How does a binder cover oily side chains without stranding the charges beside them? That is the problem posed by this site on a GntR family regulatory protein from Pseudonocardia, where leucines lie among acidic residues on helices and loops. The binder is a nanobody. Every structure and binding change here is a computer model's prediction, and none has been observed.

Target: MSSASNGTGERPDLFNALAHPLREQIRNGRFAAGALLPSESELARAAGTKRYSIRKALLLLQNEGLIEPVAGRGWAVVDQAVGRSGLLPRYRQIAEELRDGTVTGLLAPGSALPSETELMAAYGVSRATVRRALVVLESDGLISTYPGKGRYVRHR

Starting nanobody: QVQLVESGGGSVQAGGSLRLSCAASGQTSSPRPVGWFRQAPGKEREGVAALMWALGIRYYADSVKGRFTVSLDNAKNTVYLQMNSLKPEDTALYYCAAGTRVRFRLPEEEVYDYWGQGTQVTVSA

Structure prediction before any mutation:
Amino acid sequence: MSSASNGTGERPDLFNALAHPLREQIRNGRFAAGALLPSESELARAAGTKRYSIRKALLLLQNEGLIEPVAGRGWAVVDQAVGRSGLLPRYRQIAEELRDGTVTGLLAPGSALPSETELMAAYGVSRATVRRALVVLESDGLISTYPGKGRYVRHR
Amino acid sequence: QVQLVESGGGSVQAGGSLRLSCAASGQTSSPRPVGWFRQAPGKEREGVAALMWALGIRYYADSVKGRFTVSLDNAKNTVYLQMNSLKPEDTALYYCAAGTRVRFRLPEEEVYDYWGQGTQVTVSA
Repeated sequence: MSSASNGTGERPDLFNALAHPLREQIRNGRFAAGALLPSESELARAAGTKRYSIRKALLLLQNEGLIEPVAGRGWAVVDQAVGRSGLLPRYRQIAEELRDGTVTGLLAPGSALPSETELMAAYGVSRATVRRALVVLESDGLISTYPGKGRYVRHR
Repeated sequence: QVQLVESGGGSVQAGGSLRLSCAASGQTSSPRPVGWFRQAPGKEREGVAALMWALGIRYYADSVKGRFTVSLDNAKNTVYLQMNSLKPEDTALYYCAAGTRVRFRLPEEEVYDYWGQGTQVTVSA
């Protein structure tokens, strides 16, 4: 049972220390989006620690939105989740950047957004990640989707 | 690490043309934004033109719209700035800059991670 902020019965300084090098490798791109991390056993061996401690460190990274479990395969980096900003999922970072494009006018009102394929290439992410970002923009009223024709910046 | 090399600067009379080149070496995938900046004596450096390579999005400062054109040679990872109808006010040290992330605030210097040493453009009246 976890409780907010007040629980100090575990070794949180140890688990943060184990998580720190992994967090940095995610932030600097050494572990790419969608890539599997080394196994828990491999990470424990490399860190000179028990698998239990590595699992706790990985749970911290999961709670930070940096990794997710992949059934039967271990842990994967979420959507190129963490650059320098630290904590938002990759699709939300992309949504914020595209929002900036609409605000600055470089993505002009009434114009077509770049295609899903172009956005995938530009951001280095999966189609699913692009679609999640576009859903955020559409739900915020910034774009409209026209099936078979693409997505367009709404007039404001 | 990306290294940027500008070329094509020089002196020209008003009304003339110059073409600046920015070639990236030490090569990775194409830089996401590439921008041209200039700094005239006694002034702050300003964004002139920029290109988001993968998205085909271009930016031009109002002072150069219709006179300057940014273009791309994909095969050479080289961005060009064609400068036509040059004015004495265009005299400046011109810098190429490149960023590693998709960003839409293209005239802002913090978007760019790598900078060239600059090439001088001088326009005589």

Residues are numbered sequentially along each chain, with no antibody numbering scheme. Mutations are always in the binder, and each variant is compared with the parent, the best design so far.

The binder's R103, in CDR3, forms a salt bridge with target E97. What does R103K do?

Prediction: Binding is essentially unchanged, and the parent stays. Lysine keeps the bridge and also rests against E97, so either positive side chain seems to serve.

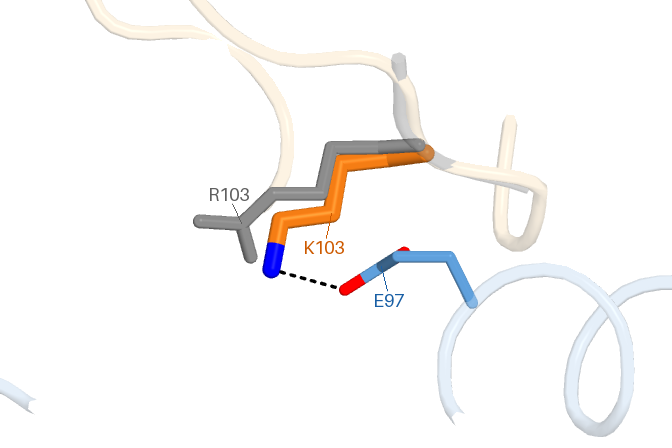
R103K beside target E97, with the old side chain gray, the new one orange and target residues blue. These views use one predicted model apiece and draw its polar contacts as dashes; the text follows the consensus of the predictions, so the two can differ.

M52, in CDR2, has no steady contact with the target. Does M52I matter?

Prediction: The variant is about as good a predicted binder as the parent and is not kept. I52 makes no steady contact either. Elsewhere, binder R101 gains a salt bridge to target E97 but approaches the like charge of target R90, effects that may cancel.

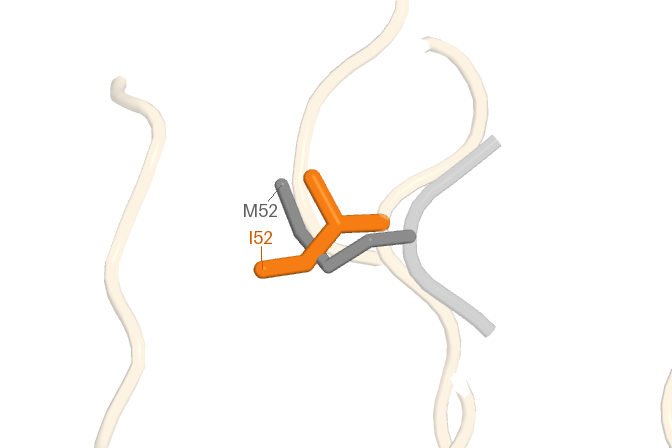
M52I, with no target residue near enough to draw.

The binder's L106, in CDR3, lies against the target's own L106. What follows from L106A?

Prediction: The mutation is expected to hurt badly, and the model cannot place the binder with confidence. Alanine is probably too short to maintain the hydrophobic contact between the leucines.

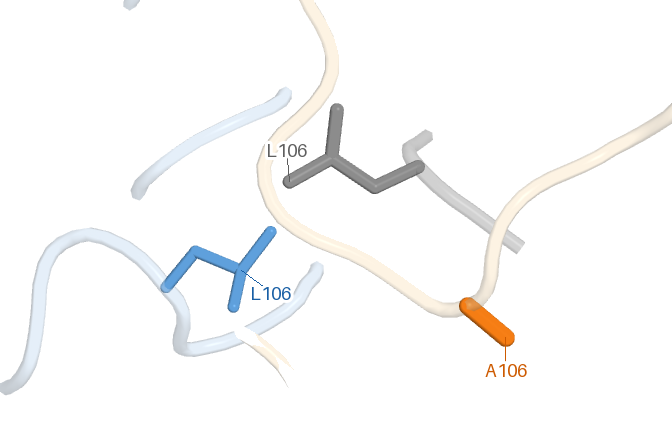
L106A laid onto the parent's pose, with target L106.

P33, in CDR1, makes no steady target contact, while R103 pairs with target E97. How do P33I and R103K fare together?

Prediction: They are predicted to strengthen binding greatly, and this variant becomes the parent. K103 bridges to E97 as it did alone, and I33 has no steady contact. Since R103K alone was neutral, P33I is implicated, by itself or in combination. Contacts do not explain the gain, though replacing a rigid proline might reshape the loop.

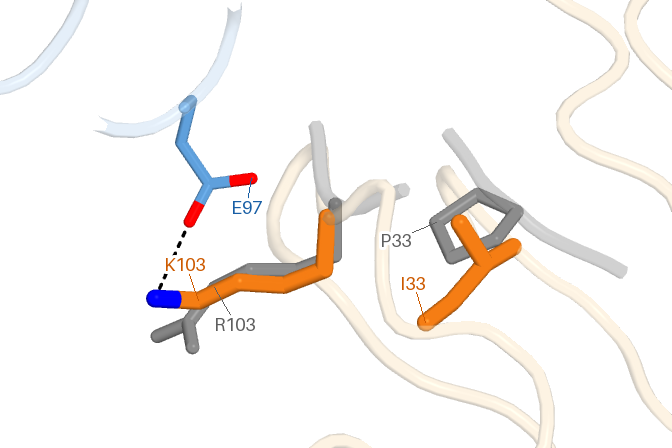
R103K and P33I, with target E97.

In this parent, R32 of CDR1 only grazes target A122, while W53 of CDR2 and E108 of CDR3 have no steady contact. What of R32K, W53I and E108R?

Prediction: The set is computed to be favorable and is carried forward. K32 still just brushes A122, and the other two gain no steady contact. A more positive binder may suit the acidic site, but no single mutation can be credited.

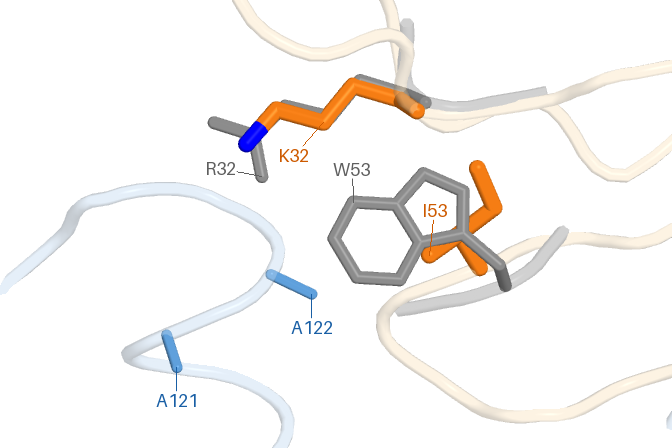
R32K and W53I, with target A121 and A122.

F104, in CDR3, nestles among target E97, L98, D100, G101, L106 and L107. Can F104M fill the same space?

Prediction: It gives a poorer predicted binder. Methionine adds a backbone hydrogen bond to E97 but loses target L98 and L106, and binder K103 no longer rests against E97. A flexible chain apparently covers this patch less well than a flat ring.

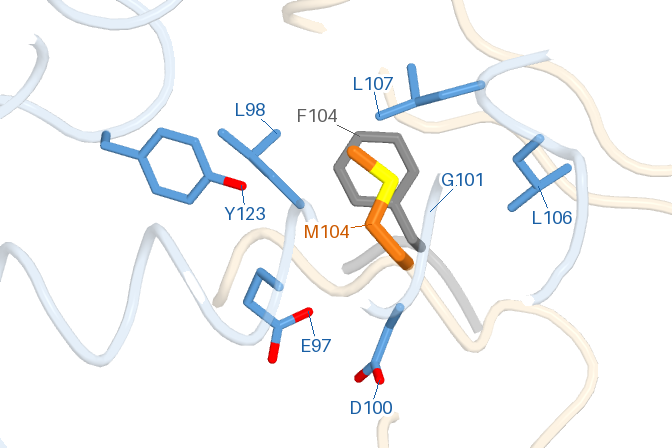
F104M among target E97, L98, D100, G101, L106, L107 and Y123.

In CDR2, L55 touches target P114, E118, L119 and A122, and I57 touches target L106. What happens when L55E and I57L accompany F104W, at the ring beside target L98 and G101?

Prediction: The trio is predicted to impair binding severely, leaving no reliable pose. Glutamate would put a negative charge near target E118, and tryptophan may crowd the space around G101, but these effects cannot be separated.

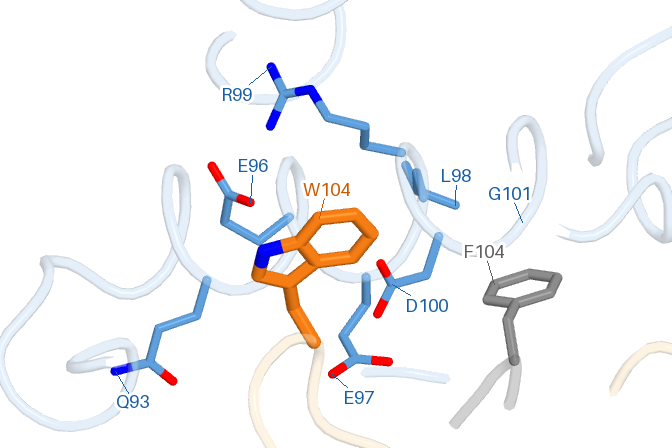
F104W laid onto the parent's pose, with target Q93 and E96 through G101.

I57 has only target L106 as a partner. What does I57Y change?

Prediction: The computed effect is neutral, so the parent keeps isoleucine. Tyrosine reaches target L106, L107 and P114, but the pose shifts. Making room for the ring may offset the added contact.

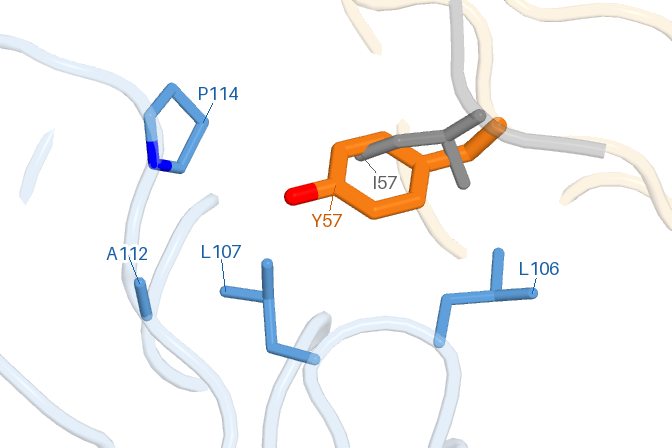
I57Y with target L106, L107, A112 and P114.

K32 makes only glancing contact with target A122. How does K32W compare?

Prediction: It is a far poorer predicted binder, with no dependable pose. The old contact is too slight to explain this. The bulky ring may disturb the loops, or the positive charge may matter.

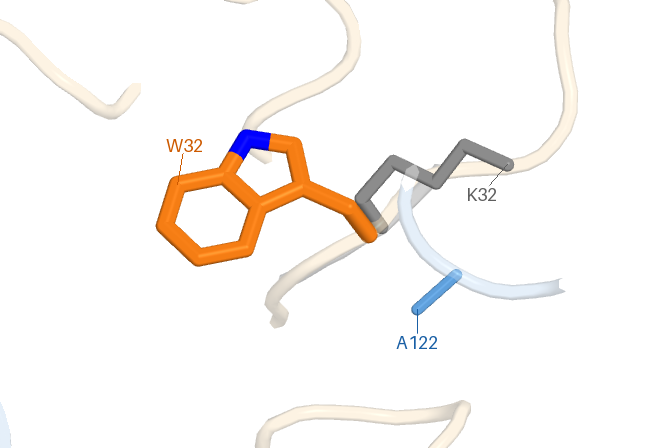
K32W laid onto the parent's pose, with target A122.

R105, in CDR3, rests on target D100 and forms a salt bridge with it. L55 covers the patch around target P114 and A122, and F104 the one around L98. What do L55M, F104L and R105L do?

Prediction: Together they are expected to hurt greatly, and the binder's placement becomes uncertain. Leucine at 105 cannot pair with D100, although the other two mutations could also contribute.

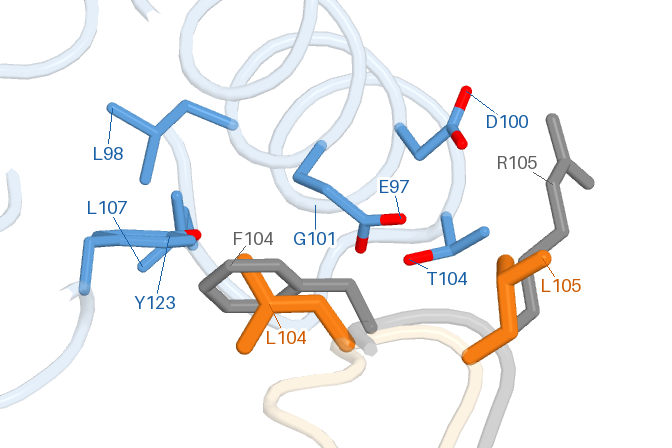
F104L and R105L, with target E97, L98, D100, G101, T104, L107 and Y123.

Take the same three residues, facing target A122, L98 and D100 respectively. What if the mutations are L55I, F104L and R105K?

Prediction: This set too is computed to be highly unfavorable, without a trustworthy pose. Keeping a positive charge at 105 is not enough. The shared F104L is a suspect, but it is not tested alone.

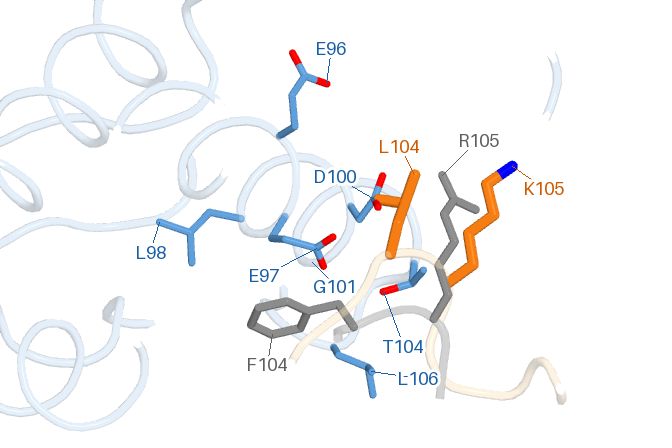
F104L and R105K laid onto the parent's pose, with target E96, E97, L98, D100, G101, T104 and L106.

M52 still has no steady target contact. What does M52I do in the present parent?

Prediction: This time it is predicted to improve binding, and the variant becomes the parent. I52 remains without steady contact, so the interface offers no explanation. Its effect seems to depend on the intervening mutations, perhaps nearby W53I or P33I.

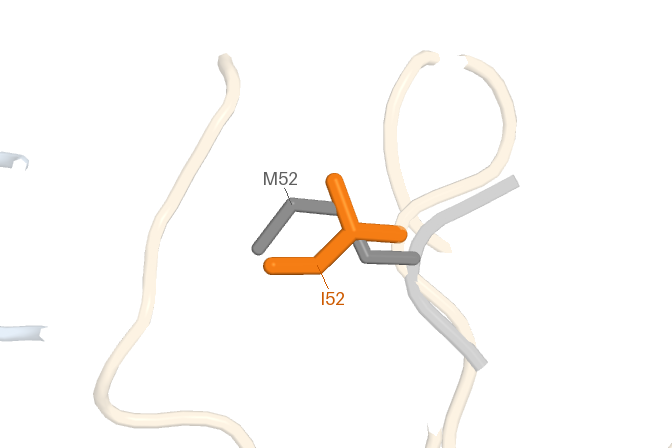
M52I in the later parent, with no target residue close enough to show.

I57 touches target L106, K103 bridges to target E97, and F104 spreads from there to target L107. How do I57W, K103R and F104V fare?

Prediction: They are predicted to weaken binding sharply, and no pose is convincing. Arginine served at 103 earlier, so suspicion falls more on the small valine or the bulky tryptophan.

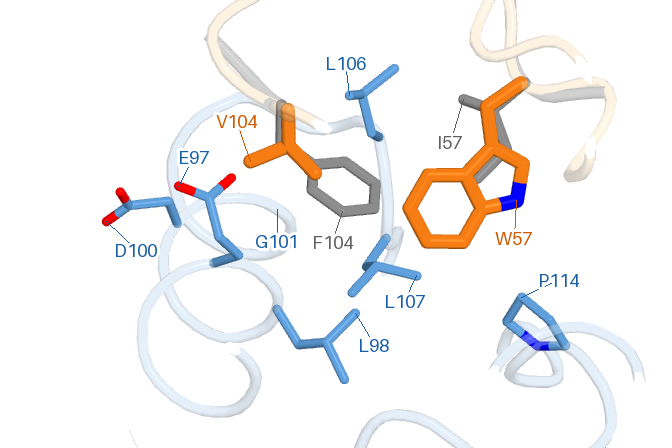
F104V and I57W, with target E97, L98, D100, G101, L106, L107 and P114.

K32 skims target A122, and F104 touches both the leucines and the acids near target G101. What comes of K32R with F104L?

Prediction: The pair makes a much poorer predicted binder. R32 hydrogen bonds to the backbone of A122, and binder L55 gains contact with target L119. L104 keeps target L98, G101, L106 and L107 and makes a backbone hydrogen bond to E97, but no longer lies against E97 or D100. Losing the ring is the likelier cause, since earlier parents carried R32, though neither mutation is isolated.

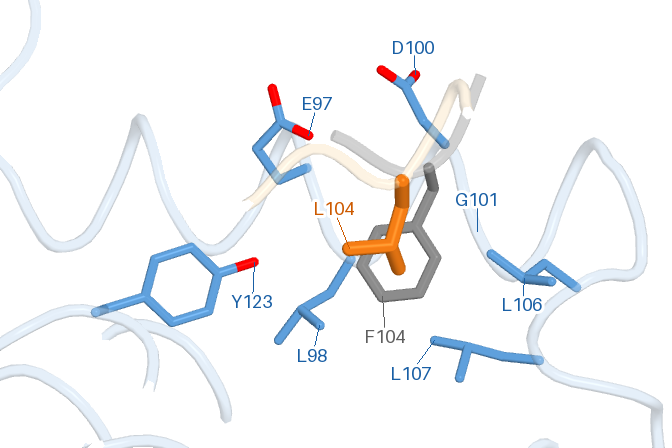
F104L among target E97, L98, D100, G101, L106, L107 and Y123.

Binder residues I57 and L106 both lean on target L106. What is the effect of I57W with L106F?

Prediction: The combination is computed to be strongly unfavorable, and the model settles on no clear pose. Two larger rings may crowd each other around one leucine.

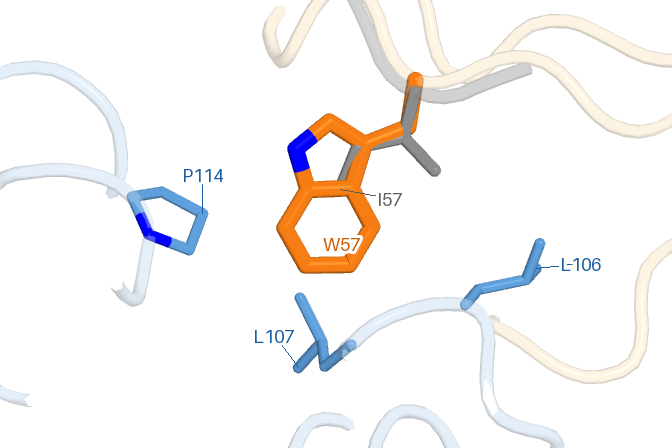
I57W laid onto the parent's pose, with target L106, L107 and P114.

In CDR3, F104 covers the patch around target L98, R105 pairs with target D100, and L106 meets target L106. What about F104L, R105W and L106Y?

Prediction: These mutations are expected to hurt severely, again with the pose in doubt. They remove a ring, a charge and an aliphatic contact at once, and any of those losses could be responsible.

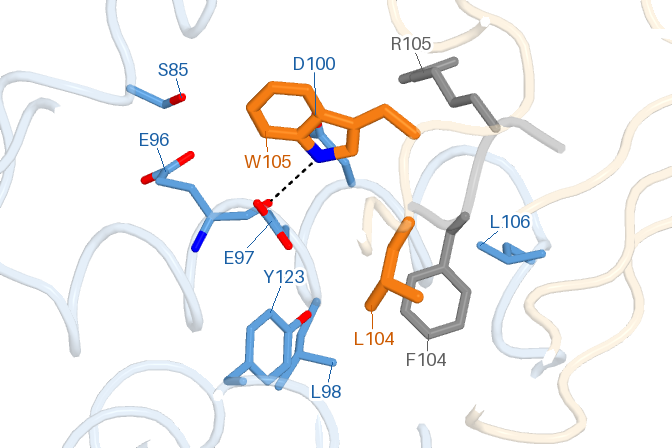
F104L and R105W, with target S85, E96, E97, L98, D100, L106 and Y123.

The best design overall carries R32K, P33I, M52I, W53I, R103K and E108R. It is a far better predicted binder than the start, and its modelled interface is moderately confident.

Final nanobody: QVQLVESGGGSVQAGGSLRLSCAASGQTSSPKIVGWFRQAPGKEREGVAALIIALGIRYYADSVKGRFTVSLDNAKNTVYLQMNSLKPEDTALYYCAAGTRVKFRLPREEVYDYWGQGTQVTVSA

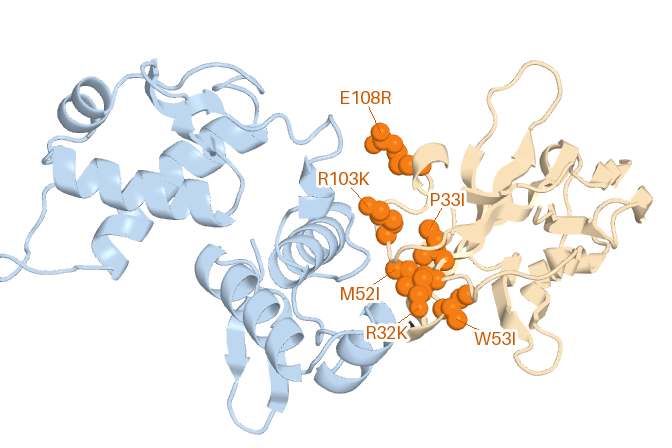
The final complex, with the target pale blue, the binder pale orange and side chains that differ from the start as orange spheres.

For this target, the predictions favor a CDR3 that puts hydrophobic side chains next to positive ones. They favor phenylalanine at binder position 104, spanning target L98, G101, L106, L107 and the adjacent acids, and leucine at 106 against target L106. Lysine or arginine at 103 pairs with target E97, and arginine at 105 with target D100, though 105 is never varied alone.

The remaining contacts are nonpolar on the binder's side. V102 meets target A122 and Y123, A54 meets A122, and L55 covers P114, E118 and A122, while position 57 accepts isoleucine or tyrosine against target L106.

The predictions argue against replacing F104, shrinking binder L106, putting tryptophan at 32, or enlarging 57 and 106 together. The computed gains come with the main contacts preserved and with mutations at their margins, including isoleucines at 33 and 52, whose value may depend on the residues around them.